Interviewer: The target is the DUF167 domain-containing protein, possibly just one domain of it, and the binder is an antibody Fv.
Target sequence: MMVRNEYASQLTACVKDNRVHVKAKPNARKTAINKIEDGVVYIDVAAPPEDGKANDEIERFLSKATGKRASIKSGFTGKEKTILLS
Starting binder, VH and VL: VH: QVQLVQSGAEVKKPGASVKVSCKASGYDFTAYDMHWVRQAPGQGLEWMGETLISINFETYNEKFKGKATMTRDTSTSTAYMELSSLRSEDTAVYYCTILWSYMLKNSYWGQGTLVTVSS VL: DIVMTQTPLSLSVTPGQPASISCRSSQSLVSSSGNNYLEWYLQKPGQSPKLLIYKASNRLSGVPDRFSGSGSGTDFTLKISRVEAEDVGVYYCFQDWFYPSTFGQGTKLEIK

Modelled complex:
């Protein structure tokens, strides 16, 4: 199993005006940053997409990885989301 | 199945350091974060911090910044917590744990490691 | 930090009688999706903690149905409908929704 282990330090560079743009892939085996391209953070999410489970997991993961409170501002039903860090 | 096996009890003098190990088996070590929890004698549980194993990132309870250092070795599926500059107040049982998540659907705890600090 | 306040801190119960433990968090643990991220653990004497309830009200597989969790937002309750001798130990509420993760103080359950 290959570990995706280096993107947390790069996440800060993607934050603009306390926001980060993500593209989420739910039902992953683990929650991790898959890649960063063009300022977009691609996140594998270890939660089902339904009932807000994947959205909750994204918020929890990004809050821990940034030390701030992450909340989804837009894209609640889509894979592309804008996250406010406060 | 899933097991977290910790290193044995340690007796240390003030000023020393200790490194507690937590060997995981029965699951994909990189898929779940490893948490550390302490319990001083007769006291409650206190969350110390976690390693986000998949991205090799640590988040510490502010109380333990500078005291605790959490690391991992994915080749041996082992998490570590090192405590530096030990004081008598650091006497406690230290647990490693993986917490409930949608994919794990359970929580697993190590057996605990007693660290005793005395002169 | 989120403060988790348990009441009572100690409980003595006659076998077969109910027990109720309250946990209040200083901030709401409900997500924008309506999920309450509150857990209950039991630590039996000499053992590691074990998960009983996740997401406020979901009993972990293998946990007896006499245990139930309820509540939302800031106020949560663990109930044991008929206390048995094996239920002795310290009960903790716990949240991992906010950084830093925090436990309640614990509620010691004893048989009288």
């Amino acid at each position: 199993m290959m570990v995706r282990n280096e993107y947390a330090s790069q996440l800060t560079a993607c934050v603009k005006d306390n926001r980060v743009h993500v593209k989420a892939k739910p039902n992953a085996r683990k929650t991790a940053i898959n890649k960063i391209e063009d300022g977009v953070v691609y996140i594998d999410v270890a939660a089902p997409p339904e009932d807000g489970k994947a959205n909750d997991e994204i918020e929890r993961f990004l809050s821990k990885a940034t030390g701030k409170r992450a909340s989804i501002k837009s894209g609640f039903t889509g894979k592309e989301k804008t996250i406010l860090l406060s | 199945q899933v097991q977290l096996v910790q290193s044995g009890a340690e007796v240390k003098k003030p000023g020393a350091s200790v490194k507690v190990s937590c060997k995981a088996s029965g699951y994909d070590f990189t898929a779940y974060d490893m948490h550390w929890v302490r319990q001083a004698p007769g006291q409650g549980l206190e969350w110390m911090g976690e390693t986000l194993i998949s991205i090799n990132f640590e988040t510490y309870n502010e109380k333990f910044k500078g005291k605790a250092t959490m690391t991992r070795d994915t080749s041996t599926s082992t998490a570590y917590m090192e405590l530096s500059s030990l004081r008598s107040e650091d006497t406690a049982v230290y647990y490693c744990t993986i917490l409930w998540s949608y994919m794990l659907k359970n929580s697993y705890w190590g057996q605990g490691t007693l660290v005793t600090v005395s002169s | 930090d989120i403060v988790m306040t348990q009441t009572p801190l100690s409980l003595s119960v006659t076998p077969g009688q109910p027990a109720s433990i309250s946990c209040r968090s200083s901030q709401s643990l409900v997500s924008s999706s309506g999920n309450n991220y509150l857990e209950w653990y039991l630590q039996k004497p000499g053992q590691s903690p074990k998960l009983l309830i996740y997401k406020a009200s979901n009993r972990l597989s293998g946990v007896p149905d006499r245990f139930s969790g309820s509540g939302s937002g800031t106020d949560f309750t663990l109930k044991i409908s008929r206390v048995e001798a094996e239920d002795v130990g310290v009960y903790y509420c716990f949240q991992d929704w906010f950084y830093p993760s925090t436990f309640g103080q614990g509620t010691k359950l004893e048989i009288k």
How does the starting design sit?

Designer: Residues are counted straight along each chain, not by an antibody scheme. VH Asp28 forms a salt bridge with target Arg29, and VH Glu50 forms one with target Lys64. Between them, VH Leu52, Ile55 and Phe57 cover a greasy patch that includes target Phe61 and Ala65. VH Tyr102 and Met103 lie along target Ala46 and Ala47. On the other side, VL Ser31, Ser33, Asn35 and Tyr37 surround target Asp56, while VL Asp96 and Trp97 reach target Arg60. All of this, structures and outcomes alike, is computed rather than measured, so experiments could disagree.

Interviewer: Take VH tyrosine 102 to aspartate, in CDR-H3. What is the tyrosine doing?

Designer: It rests against target Ala47, Pro48 and Lys53. The mutation is disfavored by the calculation, so the parent sequence stays as it is. Asp102 keeps only the contact with Lys53. Probably a short, charged side chain cannot replace the broad aromatic surface over the alanine and proline.

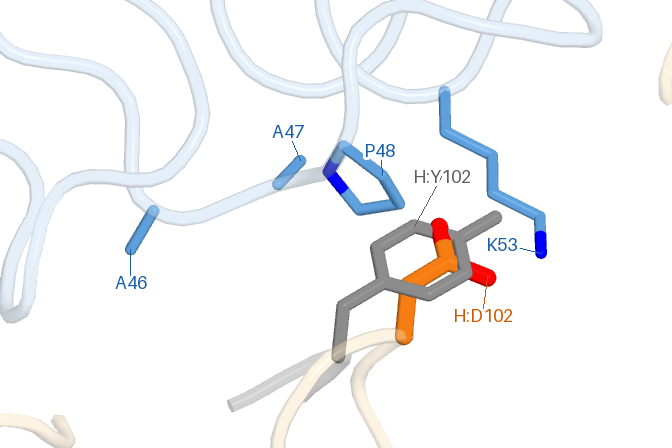
VH tyrosine 102 to aspartate, near target Ala46, Ala47, Pro48 and Lys53, with the old side chain gray, the new one orange and the target's residues blue. Dashes in these pictures mark polar contacts in a single prediction; the description keeps to bonds found in a majority of the models.

Interviewer: Next, VL aspartate 96 to asparagine, in CDR-L3.

Designer: Asp96 makes salt bridges with target Arg60 and Lys64. Even so, the calculation favors asparagine, and the mutation is carried forward. Asn96 holds just a hydrogen bond to Lys64. Perhaps the charged aspartate pays more to shed its water than its salt bridges return, a cost that neutral asparagine largely avoids.

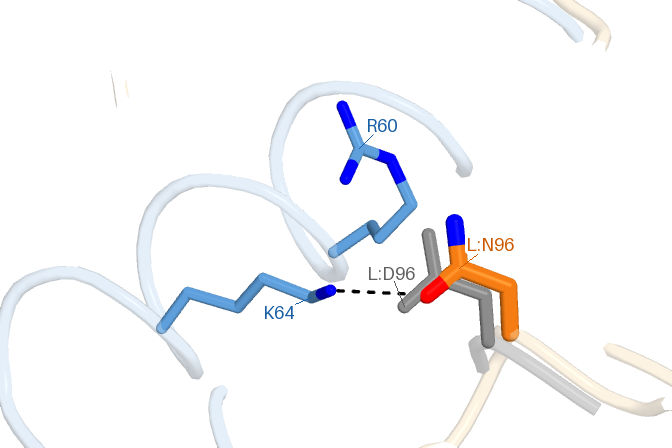
VL aspartate 96 to asparagine, near target Arg60 and Lys64.

Interviewer: Three residues along, VL tyrosine 99 becomes histidine. Does the tyrosine touch the target?

Designer: Not steadily. The histidine variant is favored by the calculation and becomes the parent sequence, yet His99 has no steady target contact either. The one recorded gain is elsewhere, where VH Leu52 now also sits against target Lys64. The contacts don't really explain this result.

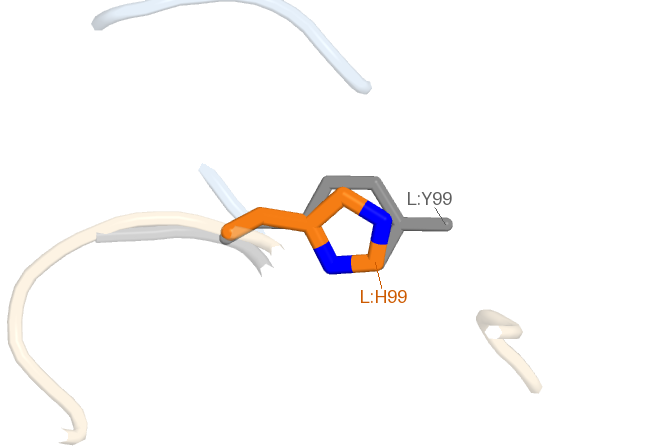
VL tyrosine 99 to histidine, with no target residue close enough to be drawn.

Interviewer: Now three VH mutations together: alanine 31 to aspartate, aspartate 33 to glutamine and phenylalanine 57 to arginine.

Designer: Ala31 only grazes target Arg29 and Lys30, Asp33 has no steady contact, and Phe57 lies on target Ala8 and Ala65. Together, the changes are strongly disfavored by the calculation and are dropped. Asp31 and Arg57 do gain salt bridges, to target Arg29 and Glu6, but the whole pose shifts and VH Glu50 loses target Lys64. The new charges may cost more than they bring, though the trio can't be untangled.

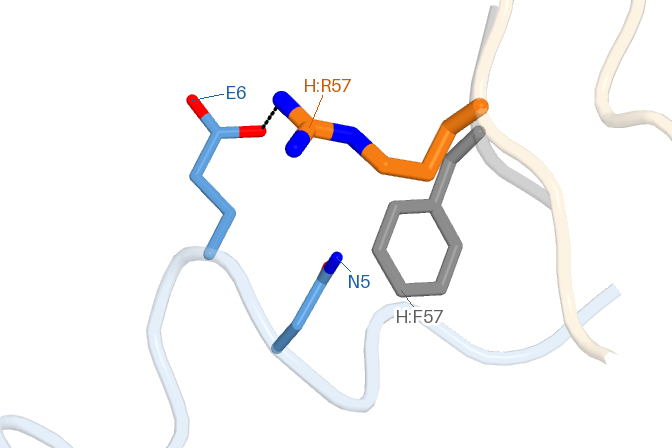
VH phenylalanine 57 to arginine, near target Asn5 and Glu6, with the old binder laid onto the new pose.

Interviewer: Another trio: VH alanine 31 to tyrosine, VH glutamate 58 to methionine and VL phenylalanine 98 to glutamate.

Designer: Ala31 still only grazes the target, Glu58 has no steady contact, and Phe98 covers target Arg69. The calculation strongly disfavors the combination, and the parent sequence stands. Tyr31 gains Arg29, but Glu98 holds nothing steadily, and VH Asp28 loses its salt bridge with Arg29. Losing that charge pairing plausibly hurts, whichever mutation causes it.

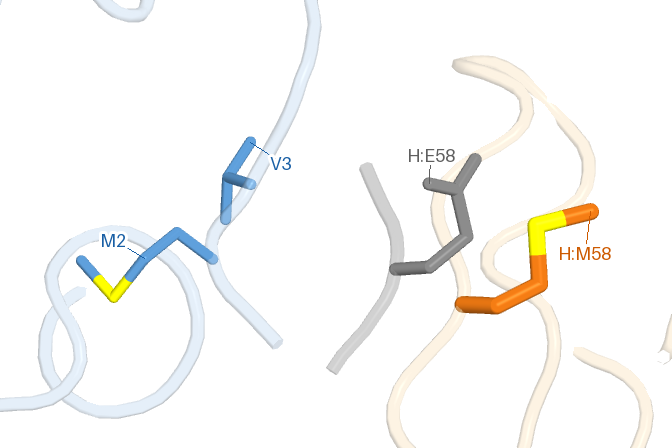
VH glutamate 58 to methionine, near target Met2 and Val3.

Interviewer: What about VH phenylalanine 57 to isoleucine, glutamate 58 to leucine and methionine 103 to tryptophan?

Designer: Phe57 touches target Ala8 and Ala65, Glu58 nothing steady, and Met103 target Asn27, Ala46 and Ala47. This variant is neither favored nor disfavored by the calculation, and it isn't adopted. Trp103 spreads onto Arg29 and Pro48 as well, and its backbone nearby bonds to the target too, while Ile57 keeps only Ala65. Gains and losses may simply offset each other.

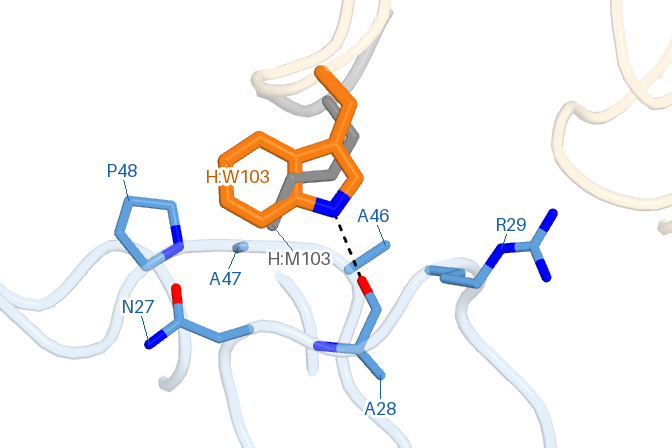
VH methionine 103 to tryptophan, near target Asn27, Ala28, Arg29, Ala46, Ala47 and Pro48.

Interviewer: Then VH aspartate 33 to glutamate, with VL serine 32 to valine and asparagine 35 to glutamine.

Designer: Asp33 has no steady contact, and Ser32 merely brushes target Glu59. Asn35 hydrogen-bonds to target Asp56 and to the backbone of Asp51. The set is strongly disfavored by the calculation and goes no further, even though Glu33 gains a salt bridge with target Arg60 and Val32 gains several contacts. Gln35 barely reaches Asp56, so the longer amide may fit this spot poorly, but the blame can't be assigned.

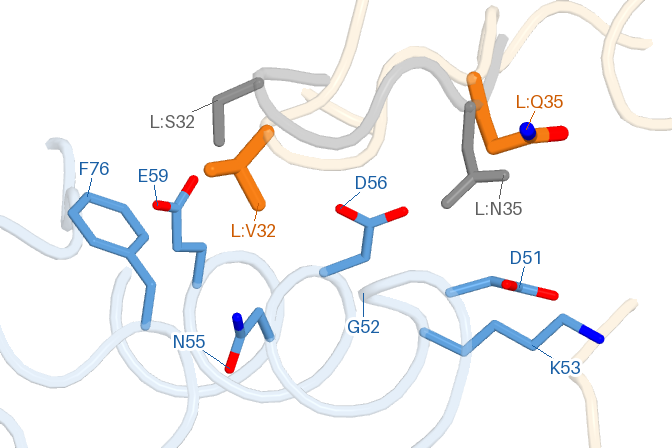
VL serine 32 to valine and asparagine 35 to glutamine, near target Asp51, Gly52, Lys53, Asn55, Asp56, Glu59 and Phe76.

Interviewer: A subtle one: VH leucine 52 to isoleucine.

Designer: Leu52 sits against target Phe61 and Lys64. The calculation sees no real difference, and leucine stays. Ile52 gives up Phe61 but keeps Lys64. The two side chains are similar in size and greasiness, which likely explains the tie.

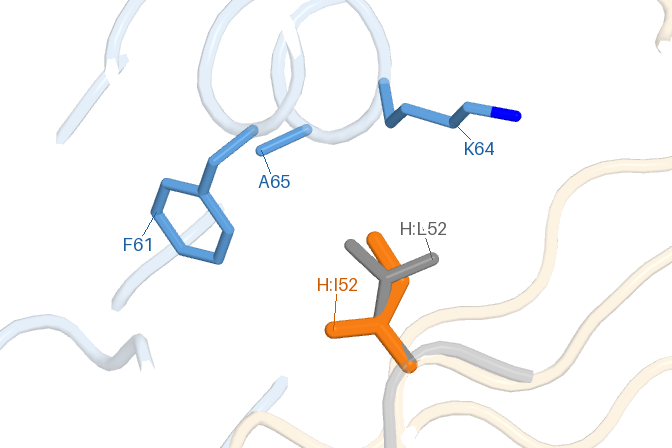
VH leucine 52 to isoleucine, near target Phe61, Lys64 and Ala65.

Interviewer: And VH serine 54 to isoleucine, also in CDR-H2?

Designer: Ser54's side chain hydrogen-bonds to the backbone of target Thr31. Isoleucine is strongly disfavored by the calculation and is rejected. Ile54 rests on target Lys30, but it has no hydroxyl with which to keep that hydrogen bond, the likeliest reason for the drop. VH Ile55 and Phe57 also lose contacts nearby.

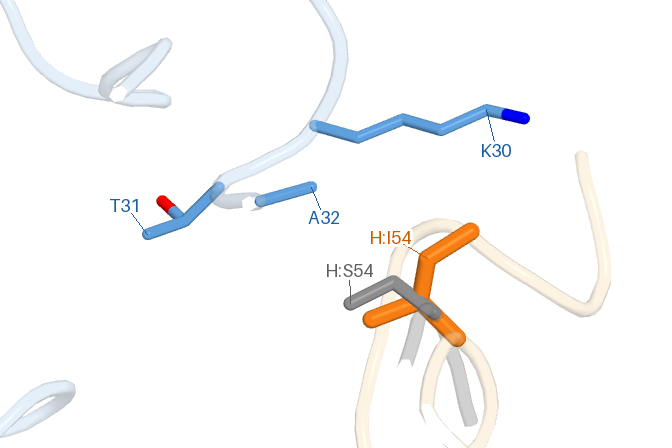
VH serine 54 to isoleucine, near target Lys30, Thr31 and Ala32.

Interviewer: Another combination: VH glutamate 58 to phenylalanine, VH tyrosine 102 to methionine and VL serine 32 to threonine.

Designer: Glu58 has no steady contact, Tyr102 covers target Ala47, Pro48 and Lys53, and Ser32 brushes Glu59. Taken together, they are disfavored by the calculation, so none is kept. Thr32 gains hydrogen bonds to Glu59, but Met102 retains only Lys53. The lost aromatic surface may matter again, though three changes are mixed here.

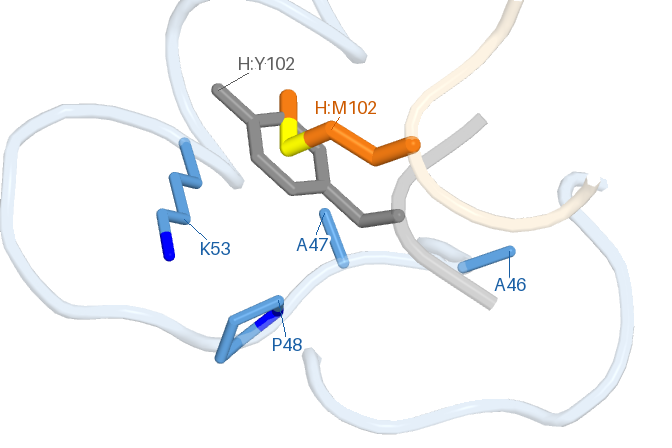
VH tyrosine 102 to methionine, near target Ala46, Ala47, Pro48 and Lys53.

Interviewer: Suppose VH serine 54 becomes aspartate, VH tyrosine 102 phenylalanine and VL phenylalanine 98 glutamine.

Designer: The old residues hold the Thr31 backbone, the Ala47, Pro48 and Lys53 surface, and Arg69, respectively. The calculation strongly disfavors this variant, and the parent sequence is unchanged. Asp54 gains a salt bridge with target Lys30 but loses the Thr31 hydrogen bond. Phe102 keeps Ala47 and Lys53, Gln98 touches only lightly, and the pose shifts. One salt bridge seemingly can't make up for that disruption, whose source stays unclear.

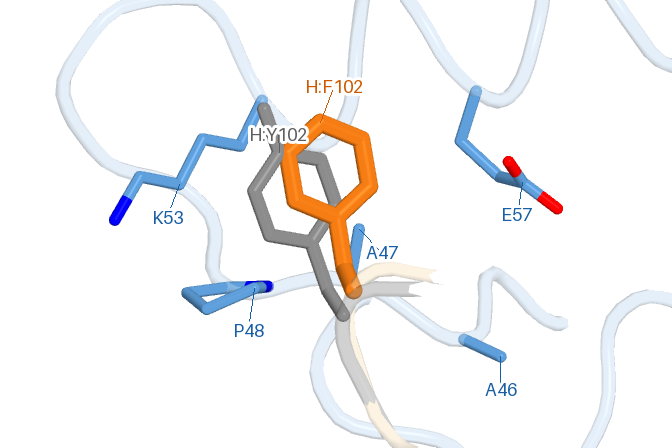
VH tyrosine 102 to phenylalanine, near target Ala46, Ala47, Pro48, Lys53 and Glu57.

Interviewer: VH threonine 59 to valine, on its own?

Designer: Thr59 makes no steady contact. The mutation is neither favored nor disfavored by the calculation and isn't taken up. Val59 does settle against target Lys64, but a small greasy side chain probably gains little from a charged neighbor.

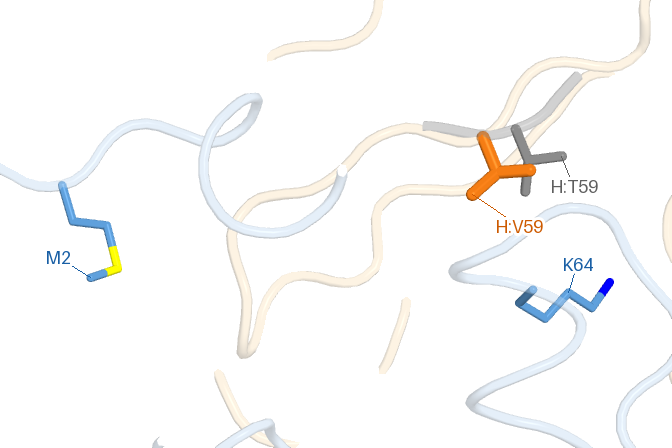
VH threonine 59 to valine, near target Met2 and Lys64.

Interviewer: Next, VH serine 54 to threonine, with VL tyrosine 37 to methionine and phenylalanine 98 to glycine.

Designer: Ser54 bonds to the Thr31 backbone, Tyr37 hydrogen-bonds to target Asp56, and Phe98 covers Arg69. This combination is favored by the calculation, and all three mutations join the parent sequence. Thr54 keeps the hydrogen bond and adds contacts with Lys30, Thr31 and Ala32. Met37 barely touches Asp56, and Gly98 bonds to Lys64 through its backbone. Threonine's extra methyl beside a retained hydroxyl may help, but the credit can't be divided.

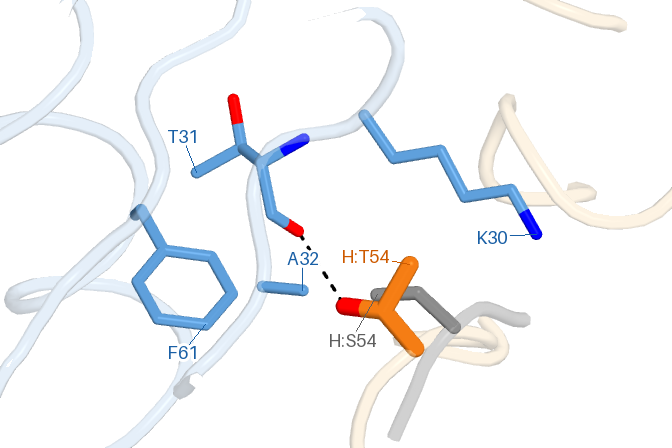
VH serine 54 to threonine, near target Lys30, Thr31, Ala32 and Phe61.

Interviewer: In that new parent, what if VL serine 32 becomes phenylalanine?

Designer: Ser32 is now well connected, with hydrogen bonds to target Glu59 from both backbone and side chain, and another to the backbone of Ile72. Phenylalanine is disfavored by the calculation, so serine remains. Phe32 keeps the backbone bond and leans on Ile72 and Phe76. A large, wholly greasy ring may suit this partly polar spot poorly.

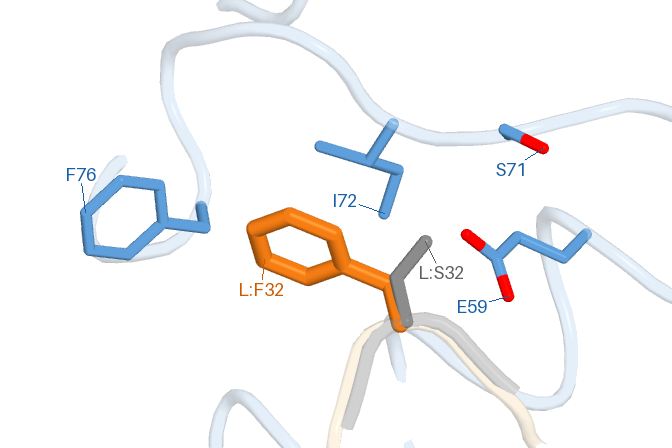
VL serine 32 to phenylalanine, near target Glu59, Ser71, Ile72 and Phe76.

Interviewer: Three more together: VH isoleucine 53 to valine, VL serine 32 to glycine and VL asparagine 96 to lysine.

Designer: Ile53 has no steady contact, Ser32 holds Glu59 and Ile72, and Asn96 hydrogen-bonds to Lys64. The result is strongly disfavored by the calculation and is set aside. Gly32 has only its backbone bond to Glu59, and Lys96 has no steady contact. Placing lysine near target Lys64 invites repulsion between like charges, a likely contributor but not an isolated one.

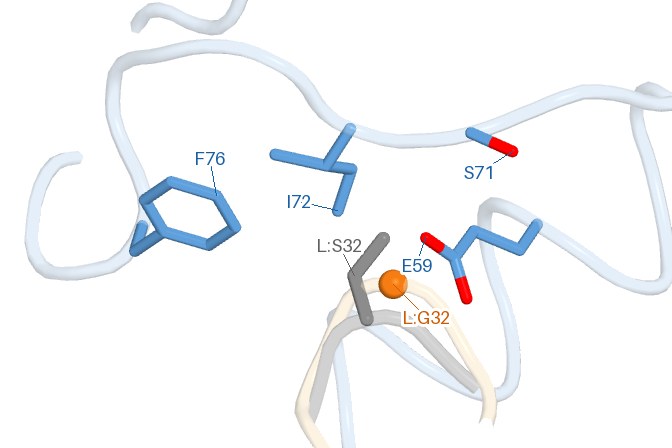
VL serine 32 to glycine, near target Glu59, Ser71, Ile72 and Phe76.

Interviewer: Now VH threonine 30 to glutamate, VH glutamate 50 to glutamine and VL serine 101 to glutamine.

Designer: Thr30 hydrogen-bonds to target Lys30, Glu50 makes its salt bridge with Lys64, and Ser101 hydrogen-bonds to Lys64. The calculation strongly disfavors the trio, leaving the parent sequence alone. Gln50 still touches Lys64 but, being neutral, can't form the salt bridge. That loss is a reasonable suspect, though Glu30 and Gln101 also end up with only faint contacts.

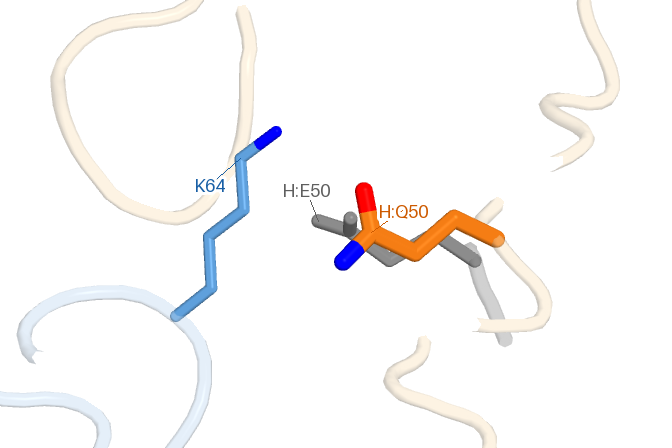
VH glutamate 50 to glutamine, near target Lys64.

Interviewer: And VL proline 100 to valine?

Designer: Pro100 barely meets target Lys64, and so does Val100. The variant comes out level in the calculation, and proline stays. With so little contact before or after, a small effect is unsurprising.

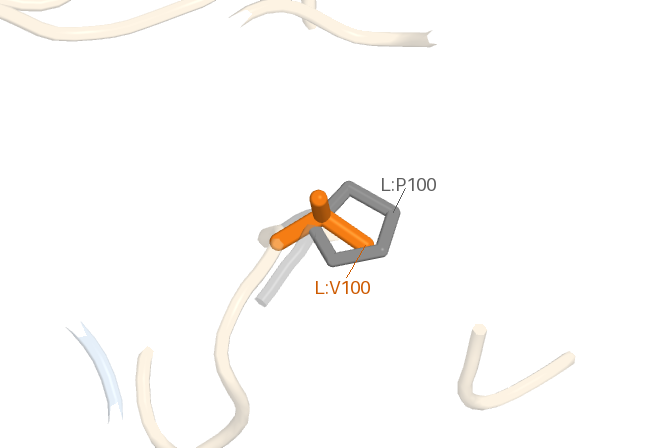
VL proline 100 to valine, with no target residue close enough to be drawn.

Interviewer: Back to VL serine 32, this time to lysine.

Designer: Serine's bonds to Glu59 and Ile72 are at stake again. Here the calculation shows no clear preference, and serine is kept. Lys32 retains the backbone bond to Glu59 and lies against Ile72 and Phe76, much as phenylalanine does. Its charged end may be more at ease in polar surroundings, which would fit both results.

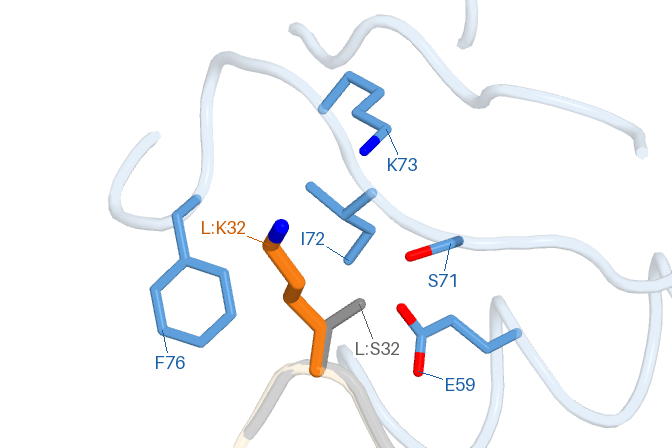
VL serine 32 to lysine, near target Glu59, Ser71, Ile72, Lys73 and Phe76.

Interviewer: So which sequence stands at the end?

Designer: The best is the variant with VH Thr54 and VL Met37 and Gly98, built on the earlier Asn96 and His99. It is strongly favored by the calculation over the starting design.
Final binder, VH and VL: VH: QVQLVQSGAEVKKPGASVKVSCKASGYDFTAYDMHWVRQAPGQGLEWMGETLITINFETYNEKFKGKATMTRDTSTSTAYMELSSLRSEDTAVYYCTILWSYMLKNSYWGQGTLVTVSS VL: DIVMTQTPLSLSVTPGQPASISCRSSQSLVSSSGNNMLEWYLQKPGQSPKLLIYKASNRLSGVPDRFSGSGSGTDFTLKISRVEAEDVGVYYCFQNWGHPSTFGQGTKLEIK

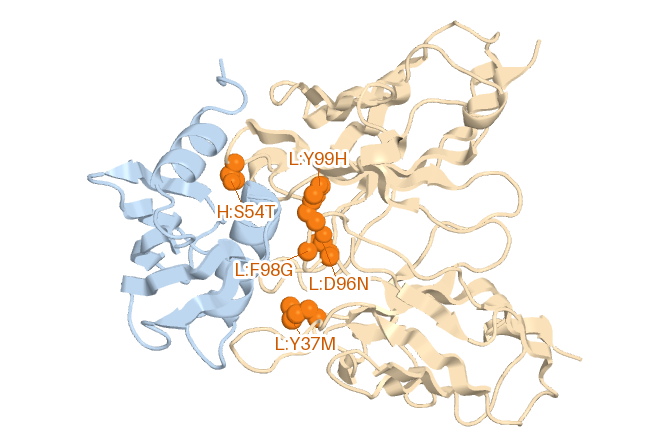
The whole final complex, with the target pale blue, the binder pale orange and the side chains that differ from the start as orange spheres.

Interviewer: What does this target want from a binder?

Designer: The predictions favor matching its mixed surface point by point.

At VH 54, they favor a small side chain with a hydroxyl that reaches the Thr31 backbone. Isoleucine fails there alone, and aspartate fails in company. At VH 102, keep tyrosine: aspartate is worse by itself, while methionine and phenylalanine appear only in losing combinations. VH 52 needs a mid-sized greasy residue, and leucine or isoleucine will do.

Target Lys64 is best met by VH Glu50, with neutral, polar Asn96 on the VL side. Avoid lysine at VL 96, and be wary of neutralizing Glu50, though both warnings come from combined changes. At VL 98, glycine appears in a winning set, glutamate and glutamine in losing ones.

Near target Asp56 and Glu59, small polar VL residues such as Ser31, Ser32 and Asn35 serve well. At VL 32, lysine is tolerated but phenylalanine isn't.

Finally, don't count contacts as gains in themselves. Several variants here add a salt bridge or more surface and still fare no better, or much worse.